User: My target is a muconolactone isomerase domain-containing protein from a Dehalococcoidia bacterium. Where does my antibody Fv sit on it?

Target: MASGASRRPYGSLPTSRPGVTGPERGVAGVLFSVRLVSRQPADLDAEAWQGVVAQQLAATKALRDEGKIKAIYRETGSGVLAIFDVTDAAEMDQILAGLPMGRYFSSVSANAIWDMGPALENA

Starting Fv: VH: QVHLQQSGAELLRPGTSVKMSCKASGYTFTVDTSGWTKQRPGHGLEWIGDIFFGTGHANYNEKFKGKATLTADKSSSTAYMQFSSLTSEDSAIYYCARSSWRRGAYQPMAYWGQGTSVTVSS VL: DIILTQDELSNPVTSGESVSISCRSSKSLVANNGYIYLNWFLQRPGQSPQLLIYLVSRRASGVSDRFSGSGSGTDFTLEISRVKAEDVGVYYCQQDVRLPYTFGGGTKLEIK

Predicted complex (target, then binder):
Amino acid sequence: MASGASRRPYGSLPTSRPGVTGPERGVAGVLFSVRLVSRQPADLDAEAWQGVVAQQLAATKALRDEGKIKAIYRETGSGVLAIFDVTDAAEMDQILAGLPMGRYFSSVSANAIWDMGPALENA
Amino acid sequence: QVHLQQSGAELLRPGTSVKMSCKASGYTFTVDTSGWTKQRPGHGLEWIGDIFFGTGHANYNEKFKGKATLTADKSSSTAYMQFSSLTSEDSAIYYCARSSWRRGAYQPMAYWGQGTSVTVSS
Amino acid sequence: DIILTQDELSNPVTSGESVSISCRSSKSLVANNGYIYLNWFLQRPGQSPQLLIYLVSRRASGVSDRFSGSGSGTDFTLEISRVKAEDVGVYYCQQDVRLPYTFGGGTKLEIK
């Protein structure tokens, strides 16, 4: 049963499946594809850089554990591709600005994306 | 809310060492860093260094390398700073500050302890 | 090391007026990611410092909208509107773009 006030148009149909109960997700997040490239800066020695990398990995793990990172991959020969699930673009910006390695990224991109999976099911 | 409680005032002799503490109450957060600053009477703030709780890795202002040693205990959410070979120039208030990192919302040095007064007298 | 320079305010400020506090950096604070890592702190008499502004212009949690920050790579301003008695203290800018992190010398705000 769709509620018009709080529902998105995408697939918001009344459920008719008997015996299915559980918390209903009230608000869908916004997905972003994020690409990050970094290199050890010339003014940091290897030990200091290892510290920054360790801090970044811990932050990344925390974001994934909190559900903010849906998927994360090493792009062979380049950097990192991650799929973020955040409330809005402002949250995406805040996360990017605060990343431990953030000030050392030589390239940062973030693009809003859409999960086409549901649309494919109707194809 | 996070509350930082620092160890009490210290009156010390030149050439000795001191170890001060900064305990966070309310939660343990392994992604946070604990930063330390020095403030001499009538002077501004000076960054000493910081420590990452996740690995215990510390960064130091070169001015304080060999002088300050930062350590952290994740289980008690406590950061420590040890000063060695004290001189009268080490007389100051020492603050700890903790970053805020919740759901990726980062704010640098968002929480501050009350300060530890260190007096080094001859 | 990055040096941050803050000017002194010439005179105590009249309550209710606006005041601008400047901070100048010896090097650009723009990081490779395009963000600018300059923060502002207030230390009230006898108290610990308090974060007011981070990333040039973002207010920390619980900070009044009477405080606003602005600036570019080397020149930054903290604006305080409708100055109140509770705003008395020393204002520090601070950079955390490059180790070692550094503070400005502070700007004292007094009300007559």

Expert: It covers a mostly helical site, around target residues 47–66 and 93–104. HC and LC mark the antibody's heavy and light chains, each numbered sequentially. All structures and binding effects here are computed and await experimental confirmation.

User: Is HC Tyr106→Leu worth pursuing?

Expert: Yes, it is predicted to bind better and becomes the parent. In CDR-H3, tyrosine rests against target Gly98. Leucine makes a backbone-to-backbone hydrogen bond there and packs against target Pro100, so the smaller side chain may let the loop settle closer.

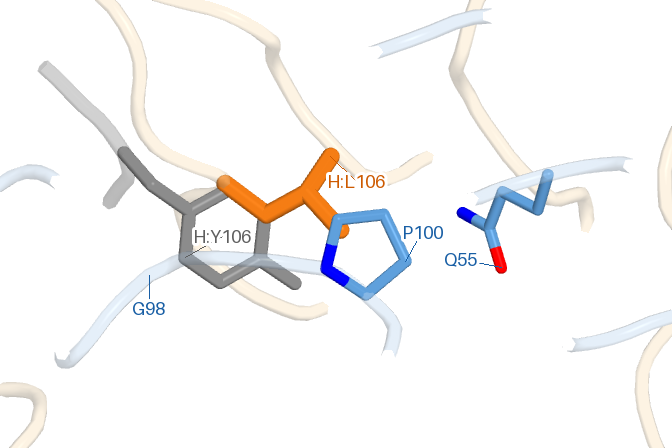
HC Tyr106→Leu (old side chain gray, new orange) with target Gly98 and Pro100 (blue). Throughout, dashed lines are the polar contacts of just the one model drawn; only those that persist from model to model count as bonds in the text.

User: Before I order LC Tyr35→Glu, does it hurt binding?

Expert: Yes, predicted binding suffers greatly. This CDR-L1 tyrosine hydrogen-bonds to the side chain and backbone of target Asp93 and lies against Leu96 and Ala97. Glutamate keeps only the Ala97 contact, and Asp93 may repel its charge.

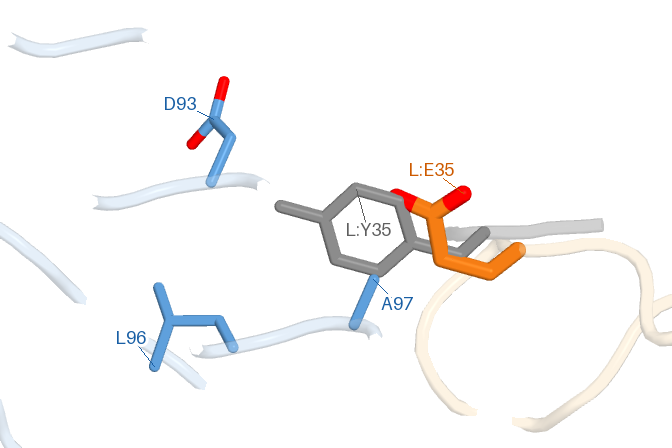
LC Tyr35→Glu with target Asp93, Leu96 and Ala97.

User: Suppose someone swaps in HC Trp101→Met, Ala105→Asn and Leu106→Asp. Is that an upgrade?

Expert: No, a large predicted downgrade. Methionine keeps target Ala59 but trades tryptophan's contacts with Ala62, Leu63 and Glu66 for Gly98 and Leu99. Asparagine only grazes target Gln94, and aspartate loses leucine's hydrogen bond and packing. Any of these CDR-H3 changes could be responsible.

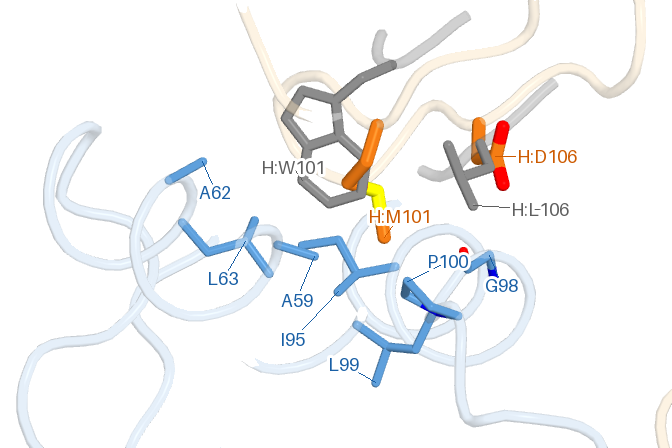
HC Trp101→Met and Leu106→Asp with target Ala59, Leu63, Gly98 and Pro100.

User: Classify HC Thr30→Ile and Asp32→Asn with LC Tyr35→Val: affinity-enhancing, affinity-reducing or neutral?

Expert: Affinity-reducing, as modelled. In CDR-H1, isoleucine reaches target Ala62, while asparagine makes no lasting contact. Valine, like glutamate, loses tyrosine's hydrogen bonds to target Asp93, a plausible cause that this design cannot isolate.

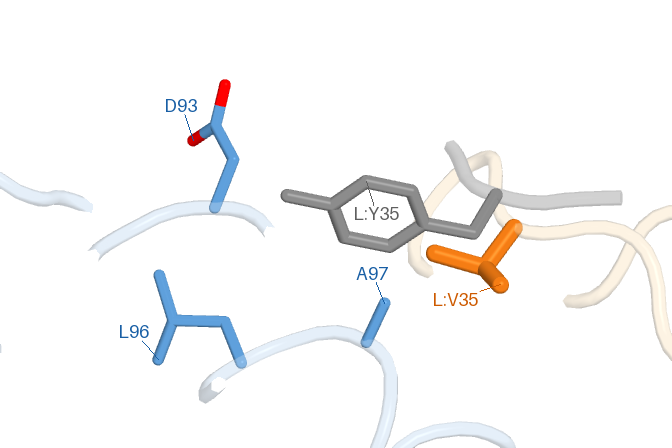
LC Tyr35→Val with target Asp93, Leu96 and Ala97.

User: Does HC Arg103→Val enhance affinity over the parent?

Expert: No, computed affinity is sharply diminished. Arginine only brushes target Gln94 and Ile95, and valine Glu91, so direct contacts explain little. Neighbouring HC Trp101 and Ala105 lose some packing, suggesting that CDR-H3 shifts.

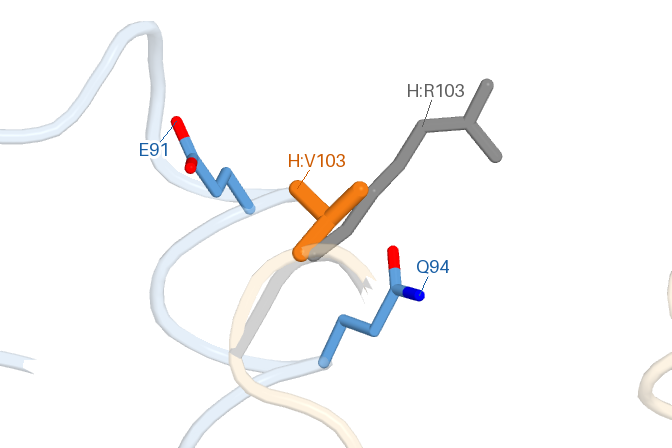
HC Arg103→Val with target Glu91 and Gln94.

User: Does HC Val31→Leu with LC Asn32→Leu and Arg98→Lys weaken the interaction?

Expert: Yes, the modelled interaction is far weaker. HC position 31 loses its backbone hydrogen bond to target Gln55 and its packing against Ala58. LC Leu32 gains packing against target Phe105 and Ser106, and LC Lys98 forms a salt bridge with target Asp43, but these additions do not rescue the design.

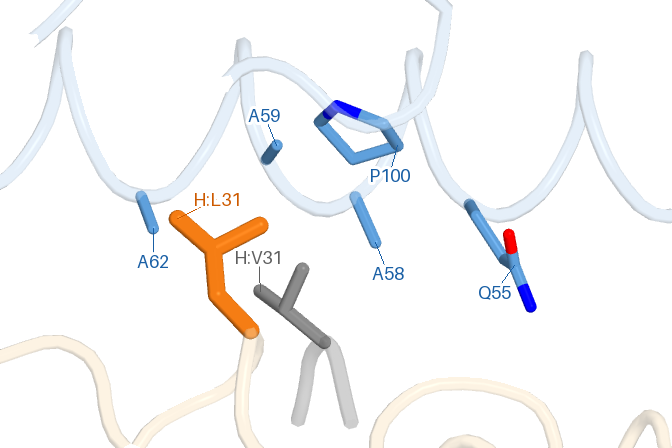
HC Val31→Leu with target Gln55, Ala58 and Ala59.

User: Is HC Thr33→Ile with LC Val30→Leu and Val56→Leu worth pursuing?

Expert: Not for binding, which is predicted to stay about the same, so the parent stands. In CDR-H1, isoleucine presses against target Gln55 where threonine skims it, but HC Val31 loses its hydrogen bond to that residue. Neither LC position engages the target before or after.

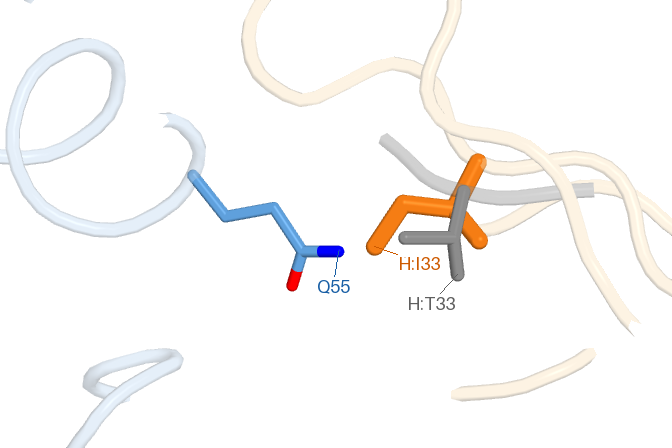
HC Thr33→Ile with target Gln55.

User: Before HC Leu106→Pro goes on the order sheet, does it hurt binding?

Expert: Yes, predicted binding suffers badly. The hydrogen bond with target Gly98 and the packing against Pro100 give way to a faint touch on Gln94. Proline lacks an amide hydrogen and restricts the backbone, either of which could disrupt that pairing.

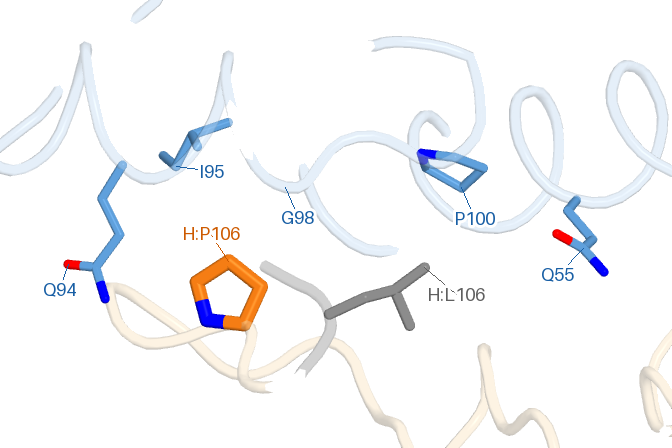
HC Leu106→Pro with target Gln94, Gly98 and Pro100.

User: Would swapping in HC Val31→Ile be an upgrade?

Expert: No, the prediction is more of a wash, and valine stays. Isoleucine preserves the backbone hydrogen bond to target Gln55 and the packing against Ala58 and Ala59. Both side chains are beta-branched, a shape that may suit this patch of helix.

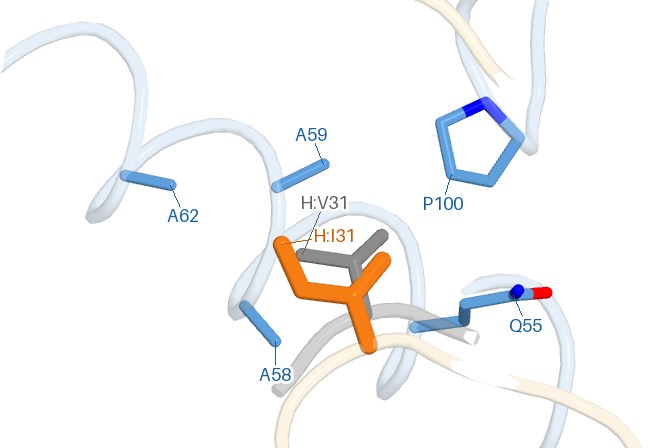
HC Val31→Ile with target Gln55, Ala58 and Ala59.

User: How would you classify HC Phe52→Tyr?

Expert: Strongly affinity-reducing, by prediction. This CDR-H2 ring keeps target Gln55 but moves from Ala54 to Gly51 and Val52, while HC Val31 and His57 lose packing. Accommodating the added hydroxyl may displace the surrounding loops.

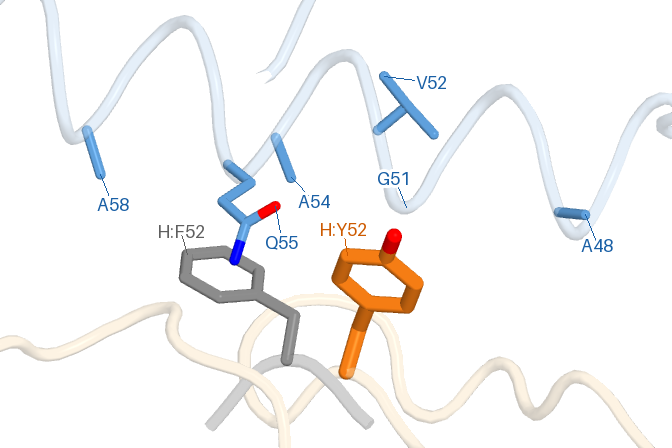
HC Phe52→Tyr with target Gly51, Val52, Ala54 and Gln55.

User: Do HC Ser34→Ala, Trp101→Phe and Arg103→Lys together enhance affinity?

Expert: No, computed affinity is comparable, and the parent stays. Phenylalanine still covers target Ala59, Ala62 and Leu63, though it cannot supply tryptophan's hydrogen bond to Glu66. HC position 34 remains out of steady contact, and HC position 103 stays marginal.

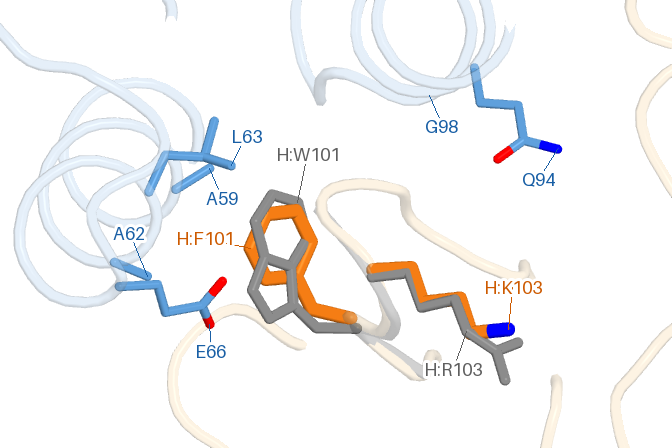
HC Trp101→Phe and Arg103→Lys with target Ala59, Ala62, Leu63, Glu66 and Gln94.

User: Do HC Thr30→Met and Ala105→Ser with LC Val97→Leu weaken the interaction?

Expert: No, the modelled interaction tightens, and all three changes enter the new parent. Serine keeps alanine's packing against target Gln94 and adds a hydrogen bond to it, while giving up Gly98. Methionine, like threonine, only grazes target Ala58, and the CDR-L3 leucine skims target Arg103 and Tyr104. The new bond may help, but the gain belongs to the combination.

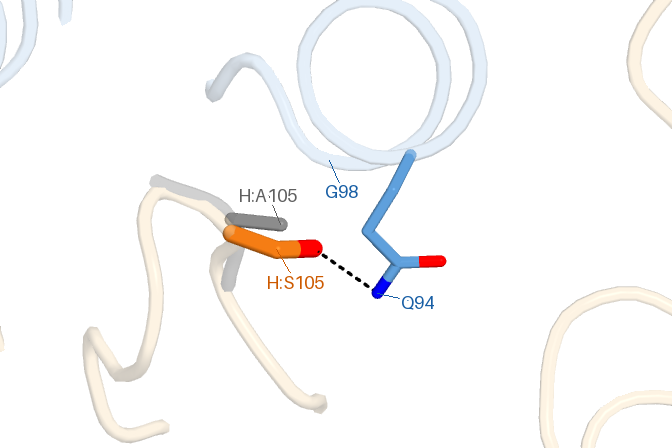
HC Ala105→Ser with target Gln94 and Gly98.

User: Is HC Trp101→Phe alone worth pursuing on this parent?

Expert: No, it is predicted to bind far worse. Phenylalanine holds target Ala59 and Ala62 but loses Leu63 and the Glu66 hydrogen bond. The earlier combination tolerates losing that bond, so the cost apparently depends on the surrounding sequence.

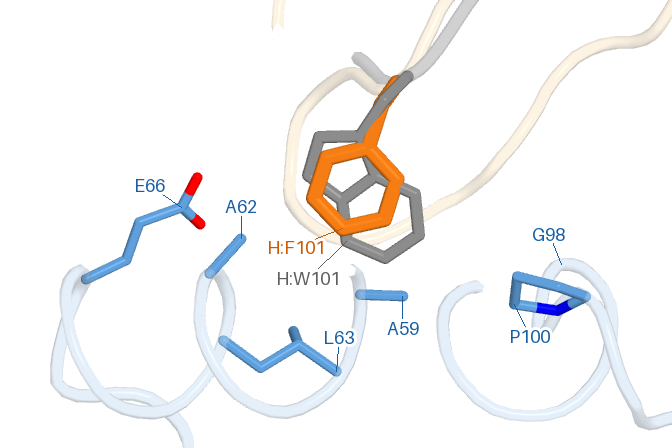
HC Trp101→Phe with target Ala59, Ala62, Leu63 and Glu66.

User: Before I order HC Trp101→Phe, Arg102→Ser and Arg103→Gly together, do they hurt binding?

Expert: Yes, expected binding drops steeply. Phenylalanine retains target Leu63 here, though the Glu66 bond is again absent. Neither arginine has a stable target contact in the parent, so the contacts leave the size of the drop unexplained. Glycine might loosen the loop.

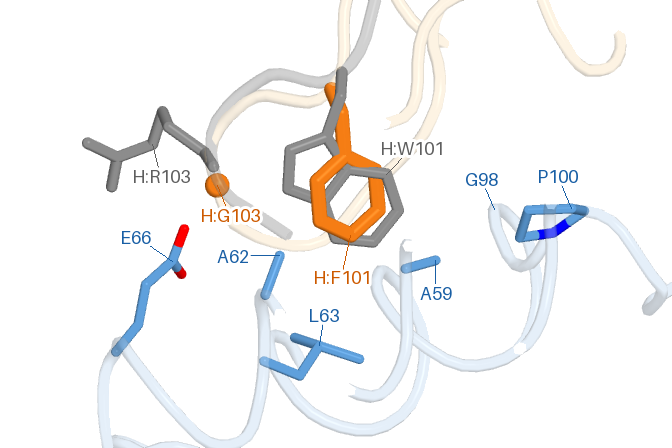
HC Trp101→Phe and Arg103→Gly with target Ala59, Ala62, Leu63 and Glu66.

User: Suppose I combine HC Ser105→Ala with LC Ala31→Glu and Tyr101→Pro. An upgrade?

Expert: No, a major downgrade in the prediction. Target Arg103 loses both its packing against LC Ala31 and its hydrogen bond with LC Tyr101 in CDR-L3. Removing the serine hydroxyl also costs a bond to target Gln94. These effects cannot be separated.

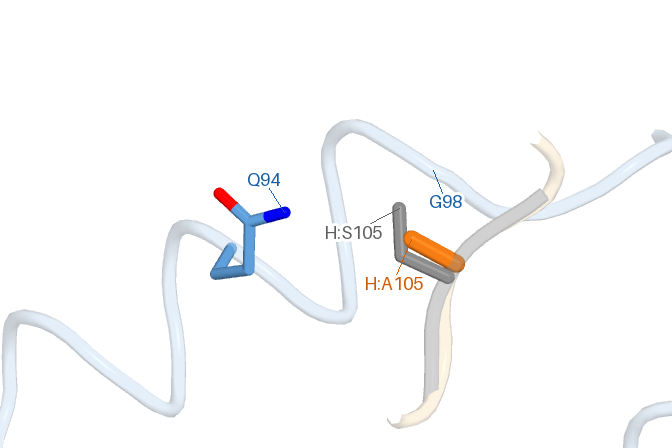
HC Ser105→Ala with target Gln94 and Gly98.

User: Does HC Thr33→Ile by itself enhance affinity over the parent?

Expert: No, predicted affinity is greatly diminished. Isoleucine again fits against target Gln55, but HC Leu106 leaves target Pro100 and LC Leu99 leaves target Leu44. The Fv may shift as a whole. The earlier neutral result involves a different parent and companion changes.

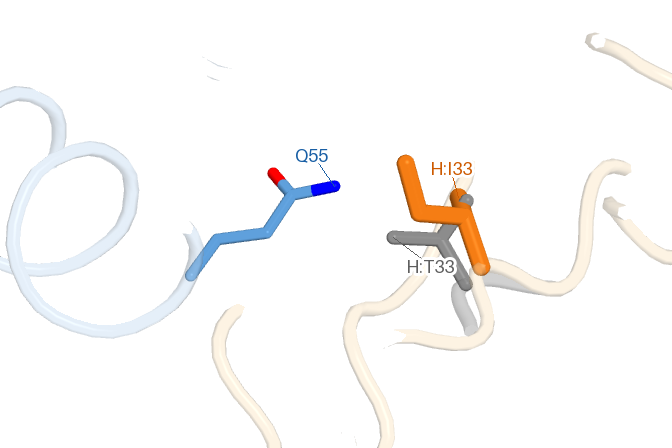
HC Thr33→Ile with target Gln55.

User: Does HC Phe52→Ala weaken the interaction?

Expert: Yes, the computed interaction weakens. Alanine loses the ring's contacts with target Ala54 and Gln55, probably because it is too short. HC Thr55 picks up target Ala54, evidently without making up the difference.

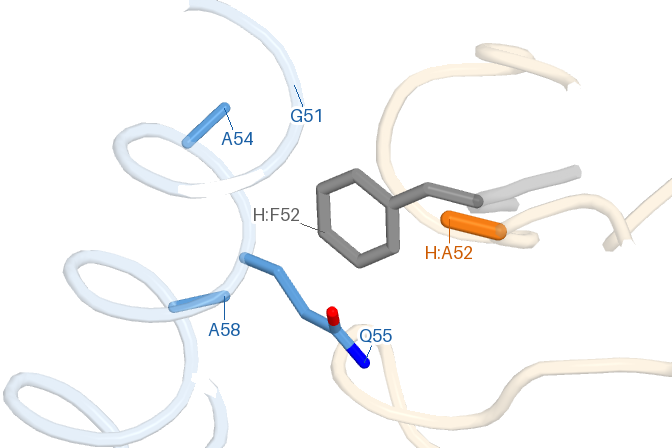
HC Phe52→Ala with target Ala54 and Gln55.

User: Which design comes out best overall?

Expert: The one carrying HC Thr30→Met, Ala105→Ser and Tyr106→Leu with LC Val97→Leu. It is predicted to bind far better than the start, with a confidently modelled interface.

Its sequence: VH: QVHLQQSGAELLRPGTSVKMSCKASGYTFMVDTSGWTKQRPGHGLEWIGDIFFGTGHANYNEKFKGKATLTADKSSSTAYMQFSSLTSEDSAIYYCARSSWRRGSLQPMAYWGQGTSVTVSS VL: DIILTQDELSNPVTSGESVSISCRSSKSLVANNGYIYLNWFLQRPGQSPQLLIYLVSRRASGVSDRFSGSGSGTDFTLEISRVKAEDVGVYYCQQDLRLPYTFGGGTKLEIK

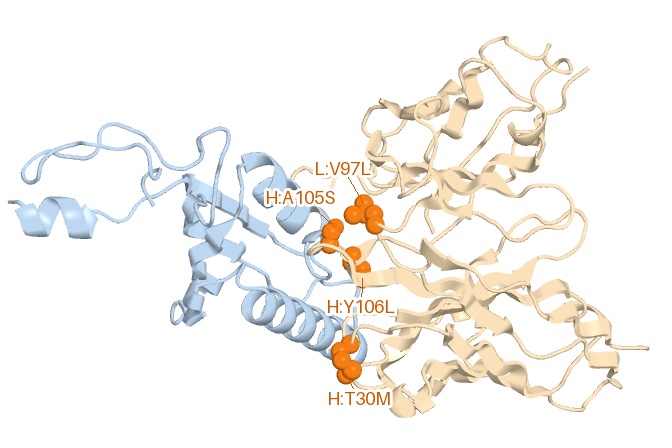
The final complex, with the target pale blue, the binder pale orange and changed side chains as orange spheres.

User: What does this target want from a binder?

Expert: Along the target helix from Ala54 to Glu66, the predictions favor closely fitted hydrophobic side chains: phenylalanine at HC 52, valine or isoleucine at HC 31, and tryptophan at HC 101, where phenylalanine is unreliable.

Around target residues 93–103, they favor packing combined with hydrogen bonds. HC Leu106 meets target Gly98 and Pro100, and LC Tyr35 holds target Asp93. HC Ser105 at target Gln94, and LC Ala31 and Tyr101 at target Arg103, also look worth keeping, though they are only varied in combinations.

The predictions disfavor proline at HC 106, tyrosine or alanine at HC 52, valine at HC 103, isoleucine alone at HC 33, and glutamate at LC 35. They also suggest judging each change across the whole interface, because a residue with little direct contact can still matter, and a new contact can come with losses elsewhere.